# Minibinder mutations against a GNAT family acetyltransferase

Our target was an acetyltransferase (GNAT) family protein from Alphaproteobacteria.

Target sequence: MKIEQIANLTDHLPAFVDMLVRTVANGASIGFHAPLDEAEAEAYWHDVNAALKTGQLWMLVALAGNKVIGAVQLEPCMKANGLHRAEVQKLMVHPDARGIGVGRNLMIALEALALEKGRTLLMLDTATGDIAEGLYARMGYSRVGTVPHYTVEADGTFGDTTIFYKHLDPEDG

Starting binder sequence: SRVIRIGDALIARLEELRAEGEMSQEDLERYQNHFRELKAKGDRVFLELFVENTAQNIAEGIFGDEY

This is the structural model for those sequences.
């Protein structure tokens, strides 16, 4: 497995589309309703690709050979008093690669990238009760609290989100 | 195949660690079920990934990452 920063998704676009469609179909709460069709997934990755090109977003990918097996995004704060912080977004692991530490390894690499970019405060939220809550807690993220009714499903059912943060130690980089 | 034989040996090692109290039954079952599914699909890339990462997790003693 190889984890690297990616700034252009074009050469891997079909693999990113496949991973997103499968991740959403498997029940991930990452801002999409299931089912997500390939055209919607492709449009999303084009928007991400544009944000990468302008420096509005940084992204890591996990690769096994030519397969995209995971990804995570880091959105830097561009406010003058917030240049030390960034938001973790869209952590995903291909369903066939789950449960073997890919998510943890992506987050370790993301924290190193954040430190390299001068970002020492990471913020994130994840669906309340999702398996990612356990990952963040074990990695030393502090739980802020739960925001009820943060999401609404296609059937009108509400979901909650749990907010976490972590201060990174520059000497750990 | 070689990757299947290595995976079988790693699952057997995890079963020993469970018996020794070094991992939970829930974690063991997750590894067993995941390997069974990968064998059924026959995708060598994911089988090799499973073997590589499971061996590393055994060496580090880290089993509770479901993501």
């Amino acid at each position: 497995m190889k984890i690297e920063q990616i700034a252009n998704l074009t050469d891997h676009l079909p693999a990113f589309v496949d991973m997103l469609v499968r991740t959403v179909a498997n029940g991930a709460s990452i801002g999409f309703h299931a089912p997500l069709d390939e055209a919607e997934a492709e449009a999303y990755w084009h928007d991400v690709n544009a944000a990468l090109k302008t420096g509005q977003l940084w992204m890591l990918v996990a690769l096994a050979g030519n397969k995209v097996i995971g990804a995570v995004q880091l959105e830097p704060c561009m406010k003058a008093n917030g240049l030390h912080r960034a938001e973790v977004q869209k952590l995903m692991v291909h369903p066939d690669a789950r449960g073997i530490g890919v998510g943890r390894n992506l987050m370790i690499a993301l924290e190193a990238l954040a430190l390299e970019k001068g970002r020492t405060l990471l913020m994130l939220d994840t669906a309340t009760g999702d398996i990612a809550e356990g990952l963040y807690a074990r990695m030393g993220y502090s739980r802020v609290g739960t925001v009820p009714h943060y999401t609404v499903e296609a059937d009108g059912t509400f979901g909650d989100t749990t907010i976490f943060y972590k201060h990174l130690d520059p000497e750990d980089g | 195949s070689r990757v299947i034989r290595i995976g079988d040996a790693l699952i057997a090692r995890l079963e020993e660690l469970r018996a020794e109290g070094e991992m939970s039954q829930e974690d063991l079952e997750r590894y067993q079920n995941h390997f069974r599914e990968l064998k059924a699909k026959g995708d060598r890339v994911f089988l090799e990934l499973f073997v590589e990462n499971t061996a590393q997790n055994i060496a580090e003693g880290i089993f509770g990452d479901e993501y």

Every structure and outcome I describe was computed, and none was measured in the laboratory.

## Helix 2 and the C-terminal tail

The first mutant combined H34W and G64Y. The binder's His34, on helix 2, had rested against target Asp96 and hydrogen-bonded to the backbone of Asp96 and Arg98. Gly64, in the binder's tail, had made a backbone hydrogen bond to target Arg138.

The pair was predicted to make the binder inferior to the incumbent, our best design so far and at this point the starting sequence. The mutant could not be placed reliably on the target. Either bulky ring might have been hard to accommodate, but I could not separate their effects.

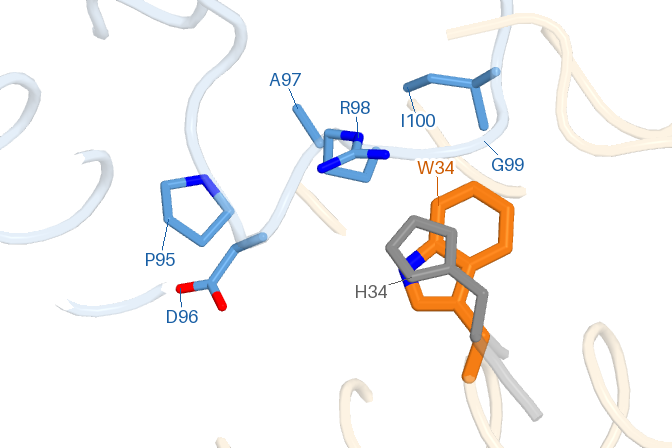
H34W near target Asp96, Ala97 and Arg98, with the old side chain in gray, the new one in orange and the target's residues in blue. These views use one predicted model apiece and draw its polar contacts as dashes; the description keeps to bonds found in a majority of the models.

Next came D65Q. Asp65, in the binder's tail, had lain against target Arg104 and formed salt bridges with both Arg104 and Arg138.

The computed verdict was that binding worsened. The binding geometry became uncertain, so I can only infer the cause: glutamine can form hydrogen bonds, but it lacks the negative charge that suited those arginines.

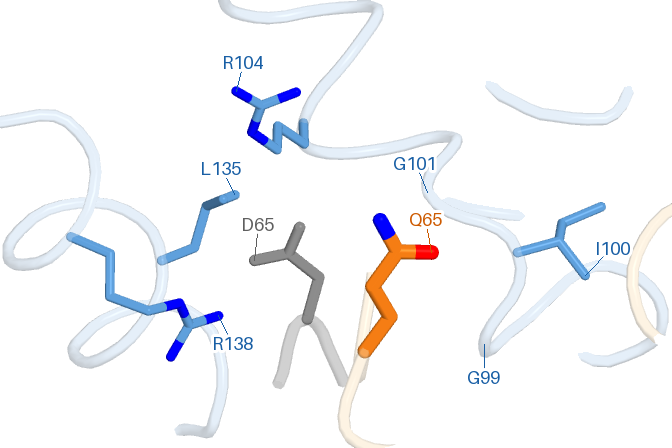
D65Q with target Arg104, Leu135 and Arg138.

One position along, E66P replaced a binder glutamate that had touched target Ile131 and shared a backbone-to-backbone hydrogen bond with target Gly99.

The predicted effect was unfavorable for binding, and no dependable arrangement of the complex emerged. Proline restricts the backbone and has no amide hydrogen to donate, so it may have kept the tail from lying properly against the target.

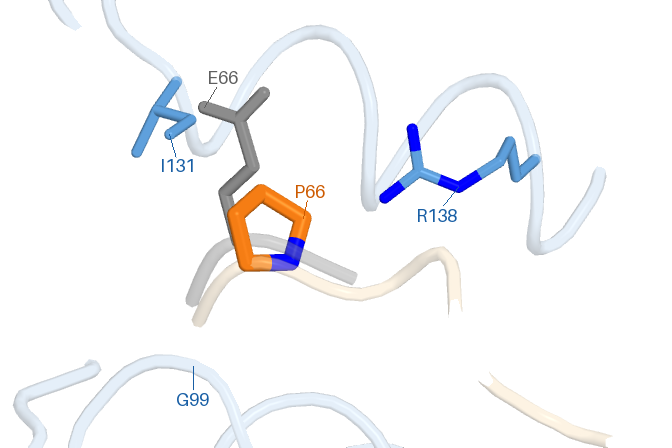
E66P with target Gly99, Ile131 and Arg138.

Back on helix 2, H34F changed only the histidine that had hydrogen-bonded to the target backbone at Asp96 and Arg98.

The way I read the prediction, this was a non-event for binding, and the starting design stayed. Phe34 gave up the hydrogen bonds and lay against target Asp96, Ala97, Arg98 and Ile100. Broader packing plausibly made up for the missing polar contacts.

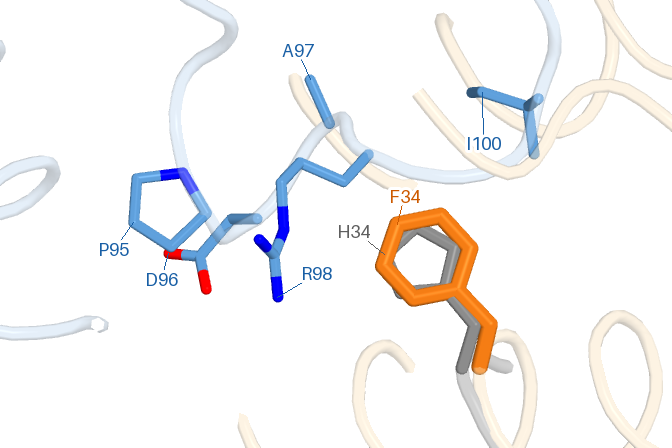
H34F beside target Asp96, Ala97, Arg98 and Ile100.

G64N added a side chain at the tail position whose backbone had hydrogen-bonded to target Arg138.

The modelled interface was plausibly more stable, and this mutant became the incumbent. Asn64 kept the backbone bond and also nestled against Arg138. I suspect that a modest polar side chain added contact without disturbing what was already there.

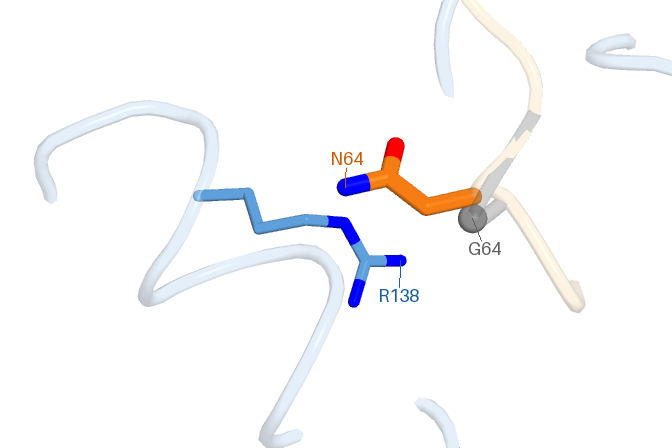
G64N next to target Arg138.

## Along helix 3

With Asn64 carried forward, the next mutation was F46L. The binder's Phe46 had spread its ring across target Lys67, Ile69, His94, Asp96 and Ala97.

This variant was predicted to bind far less tightly than the incumbent, and its position on the target was unresolved. Leucine is hydrophobic too, so hydrophobicity alone seemed insufficient. The patch probably needed the reach and flat face of the ring.

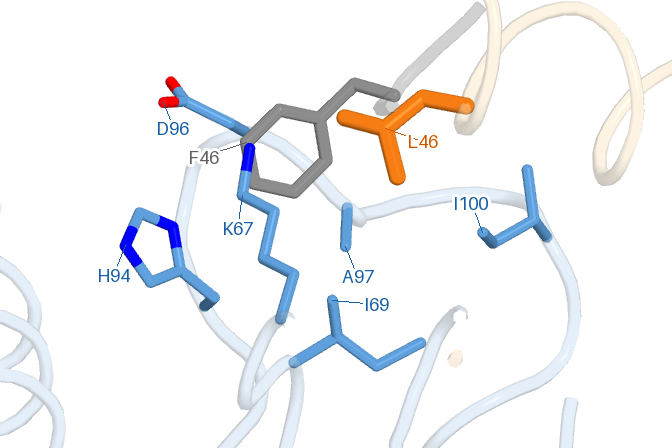
F46L among target Lys67, Ile69, His94, Asp96 and Ala97.

A turn further along the helix, L49Q replaced a leucine that had sat against target Ile69, Ala97 and Ile100.

Going by the prediction, it presumably made the binder far inferior to the incumbent. There were no trustworthy new contacts to inspect. Those target side chains are all nonpolar, however, and an amide buried among them would likely lose its water without finding good hydrogen-bond partners.

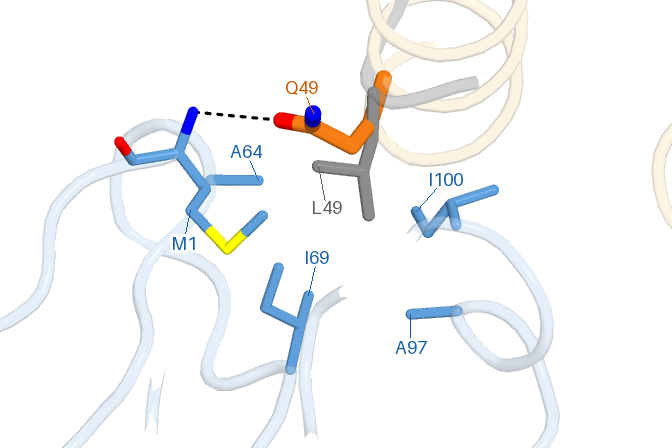
L49Q facing target Ile69, Ala97 and Ile100.

E60L lay near the end of helix 3. The binder's Glu60 had formed a salt bridge with target Arg104 in the starting design, but had no persistent target contact in the incumbent.

The computed verdict was that binding improved, so Leu60 joined Asn64 in a new incumbent. The leucine made no lasting contact either, which left the gain unexplained by the interface. An effect on the binder's own helix or overall charge was possible.

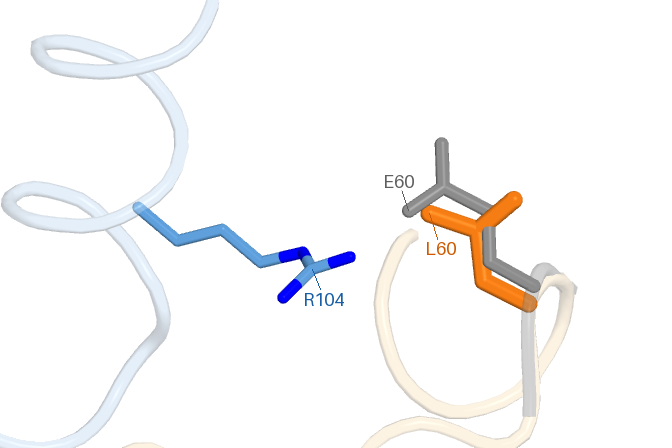
E60L shown with target Arg104.

L49P returned to the binder's Leu49, which in this incumbent touched target Met1 as well as Ile69, Ala97 and Ile100.

The predicted effect was strongly unfavorable for binding, with no well-defined bound structure. Proline probably did double damage, removing much of the nonpolar contact and interrupting the backbone hydrogen bonds of helix 3.

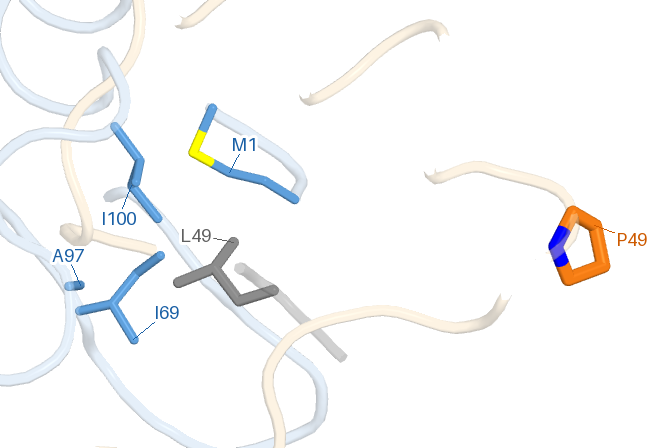
L49P, with the variant laid onto the earlier design's pose, near target Met1, Ile69, Ala97 and Ile100.

## Around the target loop from Asp96 to Gly101

The next mutant paired L38M with D65G. On the binder, Leu38 had only grazed target Asp96, while Asp65 had leaned on target Arg104 and paired its charge with Arg104 and Arg138.

As I read the prediction, this was a large loss for binding. The mutant found no convincing placement. Removal of the charge was my main suspect, given D65Q, although glycine's flexibility or the new methionine could have contributed.

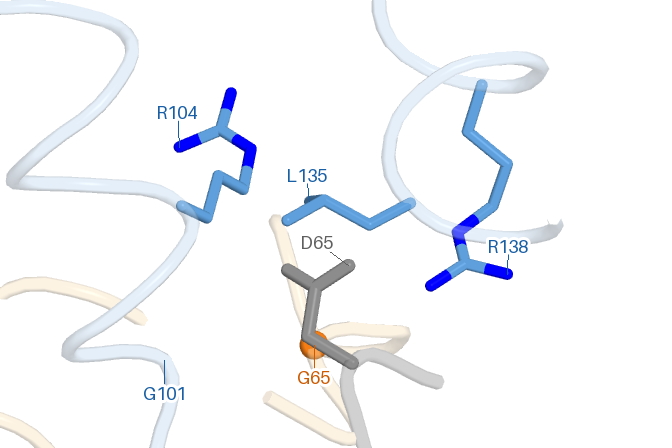
D65G with target Gly101, Arg104, Leu135 and Arg138.

Then L38I came together with N57R. Leu38, again, had just brushed target Asp96, and the binder's Asn57 had hydrogen-bonded to the backbone of target Ile100.

The modelled interface was plausibly far less stable. Ile38 rested on Asp96, and Arg57 bonded to the backbone of target Gly99 instead. Elsewhere, binder Leu49 lost target Met1 and Ala97, binder Phe50 lost target Ile100, and binder Lys41 came near the like charge of target Arg22. The long arginine may have pushed the binder out of position, though neither mutation was tested alone.

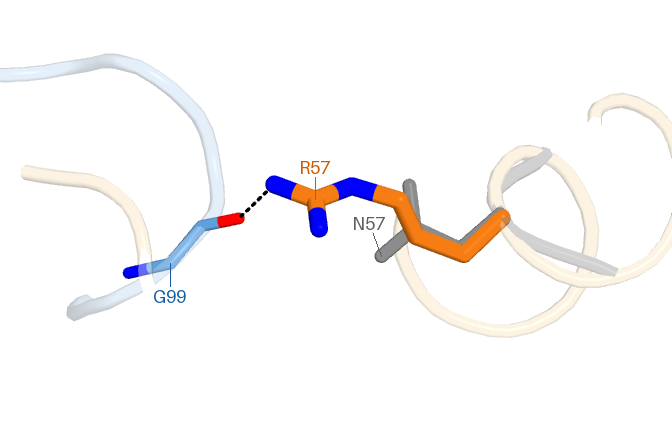
N57R near target Gly99, with the old binder laid onto the new pose.

Y31F and H34M both fell on helix 2. Tyr31 had skimmed target Gly99 and Ile100, while His34 had touched target Ala97 and bonded to the backbone of Asp96 and Arg98.

This variant was expected to bind about as tightly as the incumbent, and it was not kept. Phe31 settled against Ile100, and Met34 against Ala97 and Ile100. Binder Gln56 gained a hydrogen bond to target Asn105, while binder Tyr67 lost contact with target Met92. As with H34F, nonpolar packing seemed an even trade for hydrogen bonds.

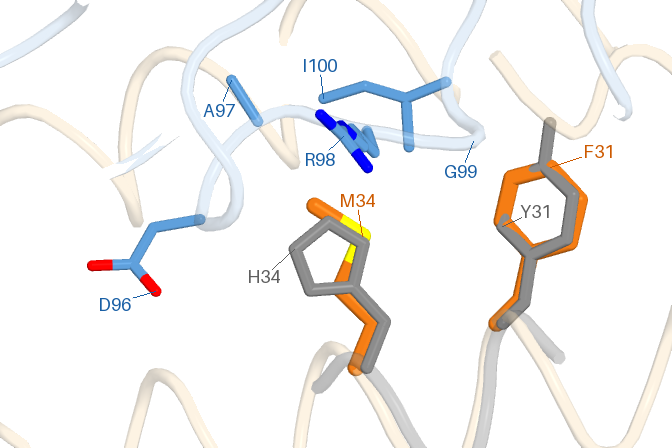
H34M and Y31F along the target stretch from Asp96 to Ile100.

N57P was a single change to the helix 3 asparagine that had bonded to the backbone of target Ile100.

By the calculation, it presumably left the binder far inferior to the incumbent, and the docking was too uncertain to interpret. Proline cannot donate a hydrogen bond as asparagine does, and it probably distorted the helix as well.

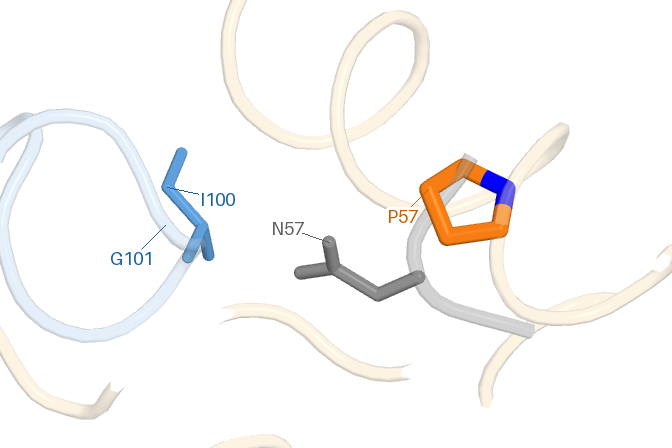
N57P, with the variant laid onto the earlier design's pose, beside target Ile100 and Gly101.

R30Y exchanged an arginine on helix 2 that had hydrogen-bonded to the backbone of target Gly99.

The predicted verdict was that binding worsened sharply. No reliable picture of the complex came out. A stiff aromatic side chain perhaps could not reach that backbone the way a long, flexible arginine did, or it may have crowded the loop.

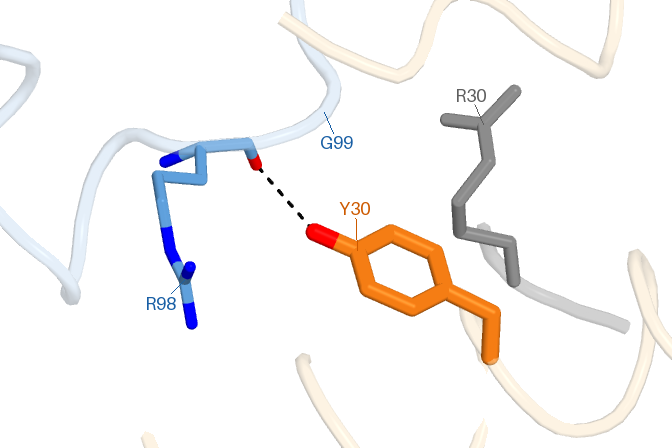
R30Y beside target Arg98 and Gly99.

R44P and N53M arrived together on helix 3. Arg44, at the very start of the helix, had made no consistent target contact. Asn53 had lain against target Ile100 and hydrogen-bonded to its backbone.

The computed effect was strongly favorable for binding, and both mutations entered the incumbent. Pro44 still made no regular contact, whereas Met53 touched target Met1, Ile100 and Gly101. Binder Glu52 gained packing against Met1, and binder Asp65 shifted its packing from target Arg104 to Gly99. Methionine may have filled a largely nonpolar space, and proline is often comfortable in a helix's first turn, but I could not credit either alone.

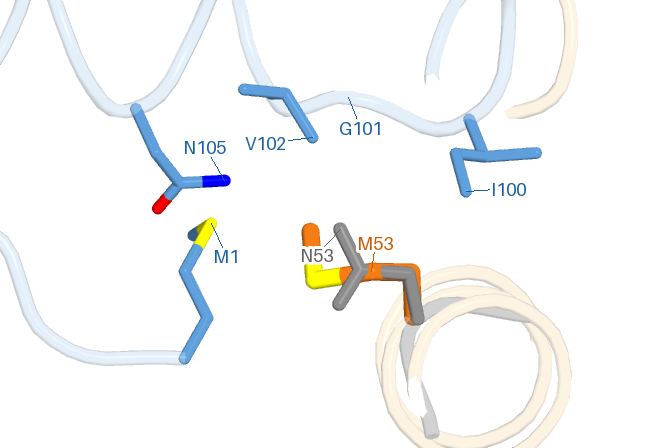
N53M among target Met1, Ile100, Gly101, Val102 and Asn105.

## The tail and the neighboring helix faces

E66P was then tried on this new background, where the binder's Glu66 had simply rested against target Ile131.

The way I saw the prediction, it was a loss for binding. Pro66 made only glancing contact with target Arg98, Gly99, Ile131 and Arg138. Binder Tyr31 gained target Ile100, but in the tail Asp65 lost target Gly99 and Gly101, and Tyr67 lost target Met92. This again suggested that a rigid residue here unseated the tail.

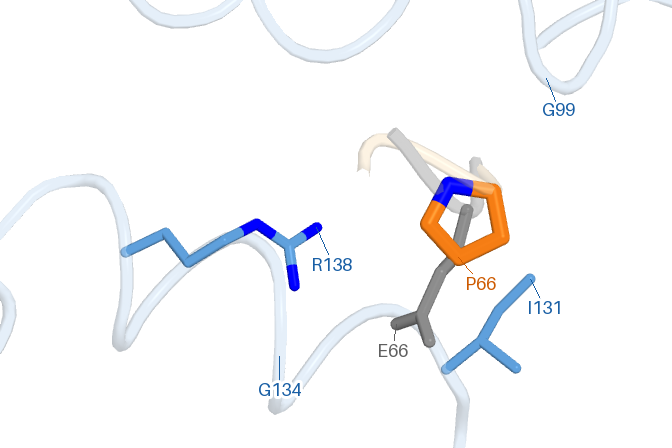
E66P with target Gly99, Ile131, Gly134 and Arg138.

Another mutant combined Y31S and N57Q. The binder's Tyr31 had lightly touched target Gly99 and Ile100, and its Asn57 had hydrogen-bonded to target Arg104 and the Ile100 backbone.

The predicted interface was plausibly less stable, so the incumbent stayed. Ser31 held no stable contact, and Gln57 lay against Ile100 without either hydrogen bond. In the tail, Asp65 traded packing on target Gly99 for Arg104, and Tyr67 traded target Arg98 for Leu135. Glutamine's extra carbon may have misplaced the amide, although losing the ring at position 31 could also have mattered.

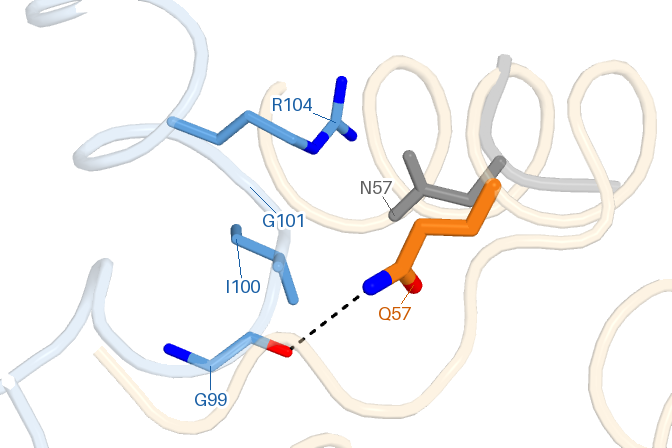
N57Q near target Gly99, Ile100, Gly101 and Arg104.

## The interface as a whole

The best design of the series carried R44P, N53M, E60L and G64N. It was predicted to bind far better than the start, with a confidently modelled interface.

Final binder sequence: SRVIRIGDALIARLEELRAEGEMSQEDLERYQNHFRELKAKGDPVFLELFVEMTAQNIALGIFNDEY

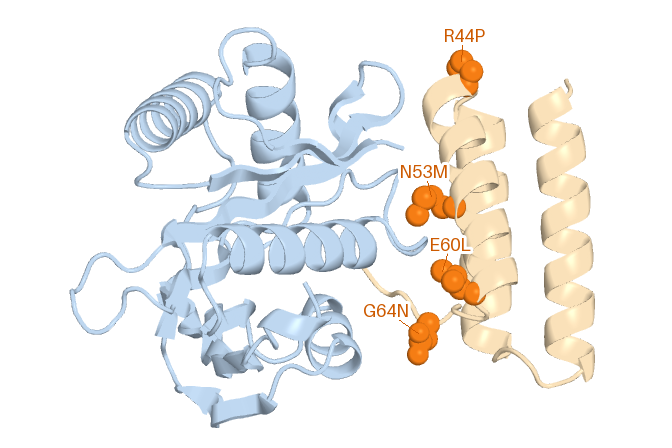
The whole final complex, with the target in pale blue, the binder in pale orange and the side chains that differ from the start as orange spheres.

So what did this target want from a binder? The predictions favored a nonpolar face on helix 3, with an aromatic ring at 46 and leucine at 49, covering target Ile69, Ala97 and Ile100. Methionine at 53 extended that face and was favored jointly with proline at 44. Leucine was preferred to glutamate at 60, for reasons the contacts did not reveal.

Around that core, the predictions favored binder Arg30 and Asn57 as hydrogen-bond donors to the target's loop backbone, while position 34 accepted histidine, phenylalanine or, alongside Y31F, methionine. In the tail they favored asparagine at 64 against target Arg138 and a negative charge at 65 near target Arg104. Binder Tyr67 also made broad contact, but was never varied.

The changes to avoid, on these predictions, were proline within helix 3 or at 66, a smaller side chain at 46, a polar one at 49, tyrosine at 30 and loss of the charge at 65. Longer side chains at 57 also looked unwelcome, though they were only tried alongside other mutations.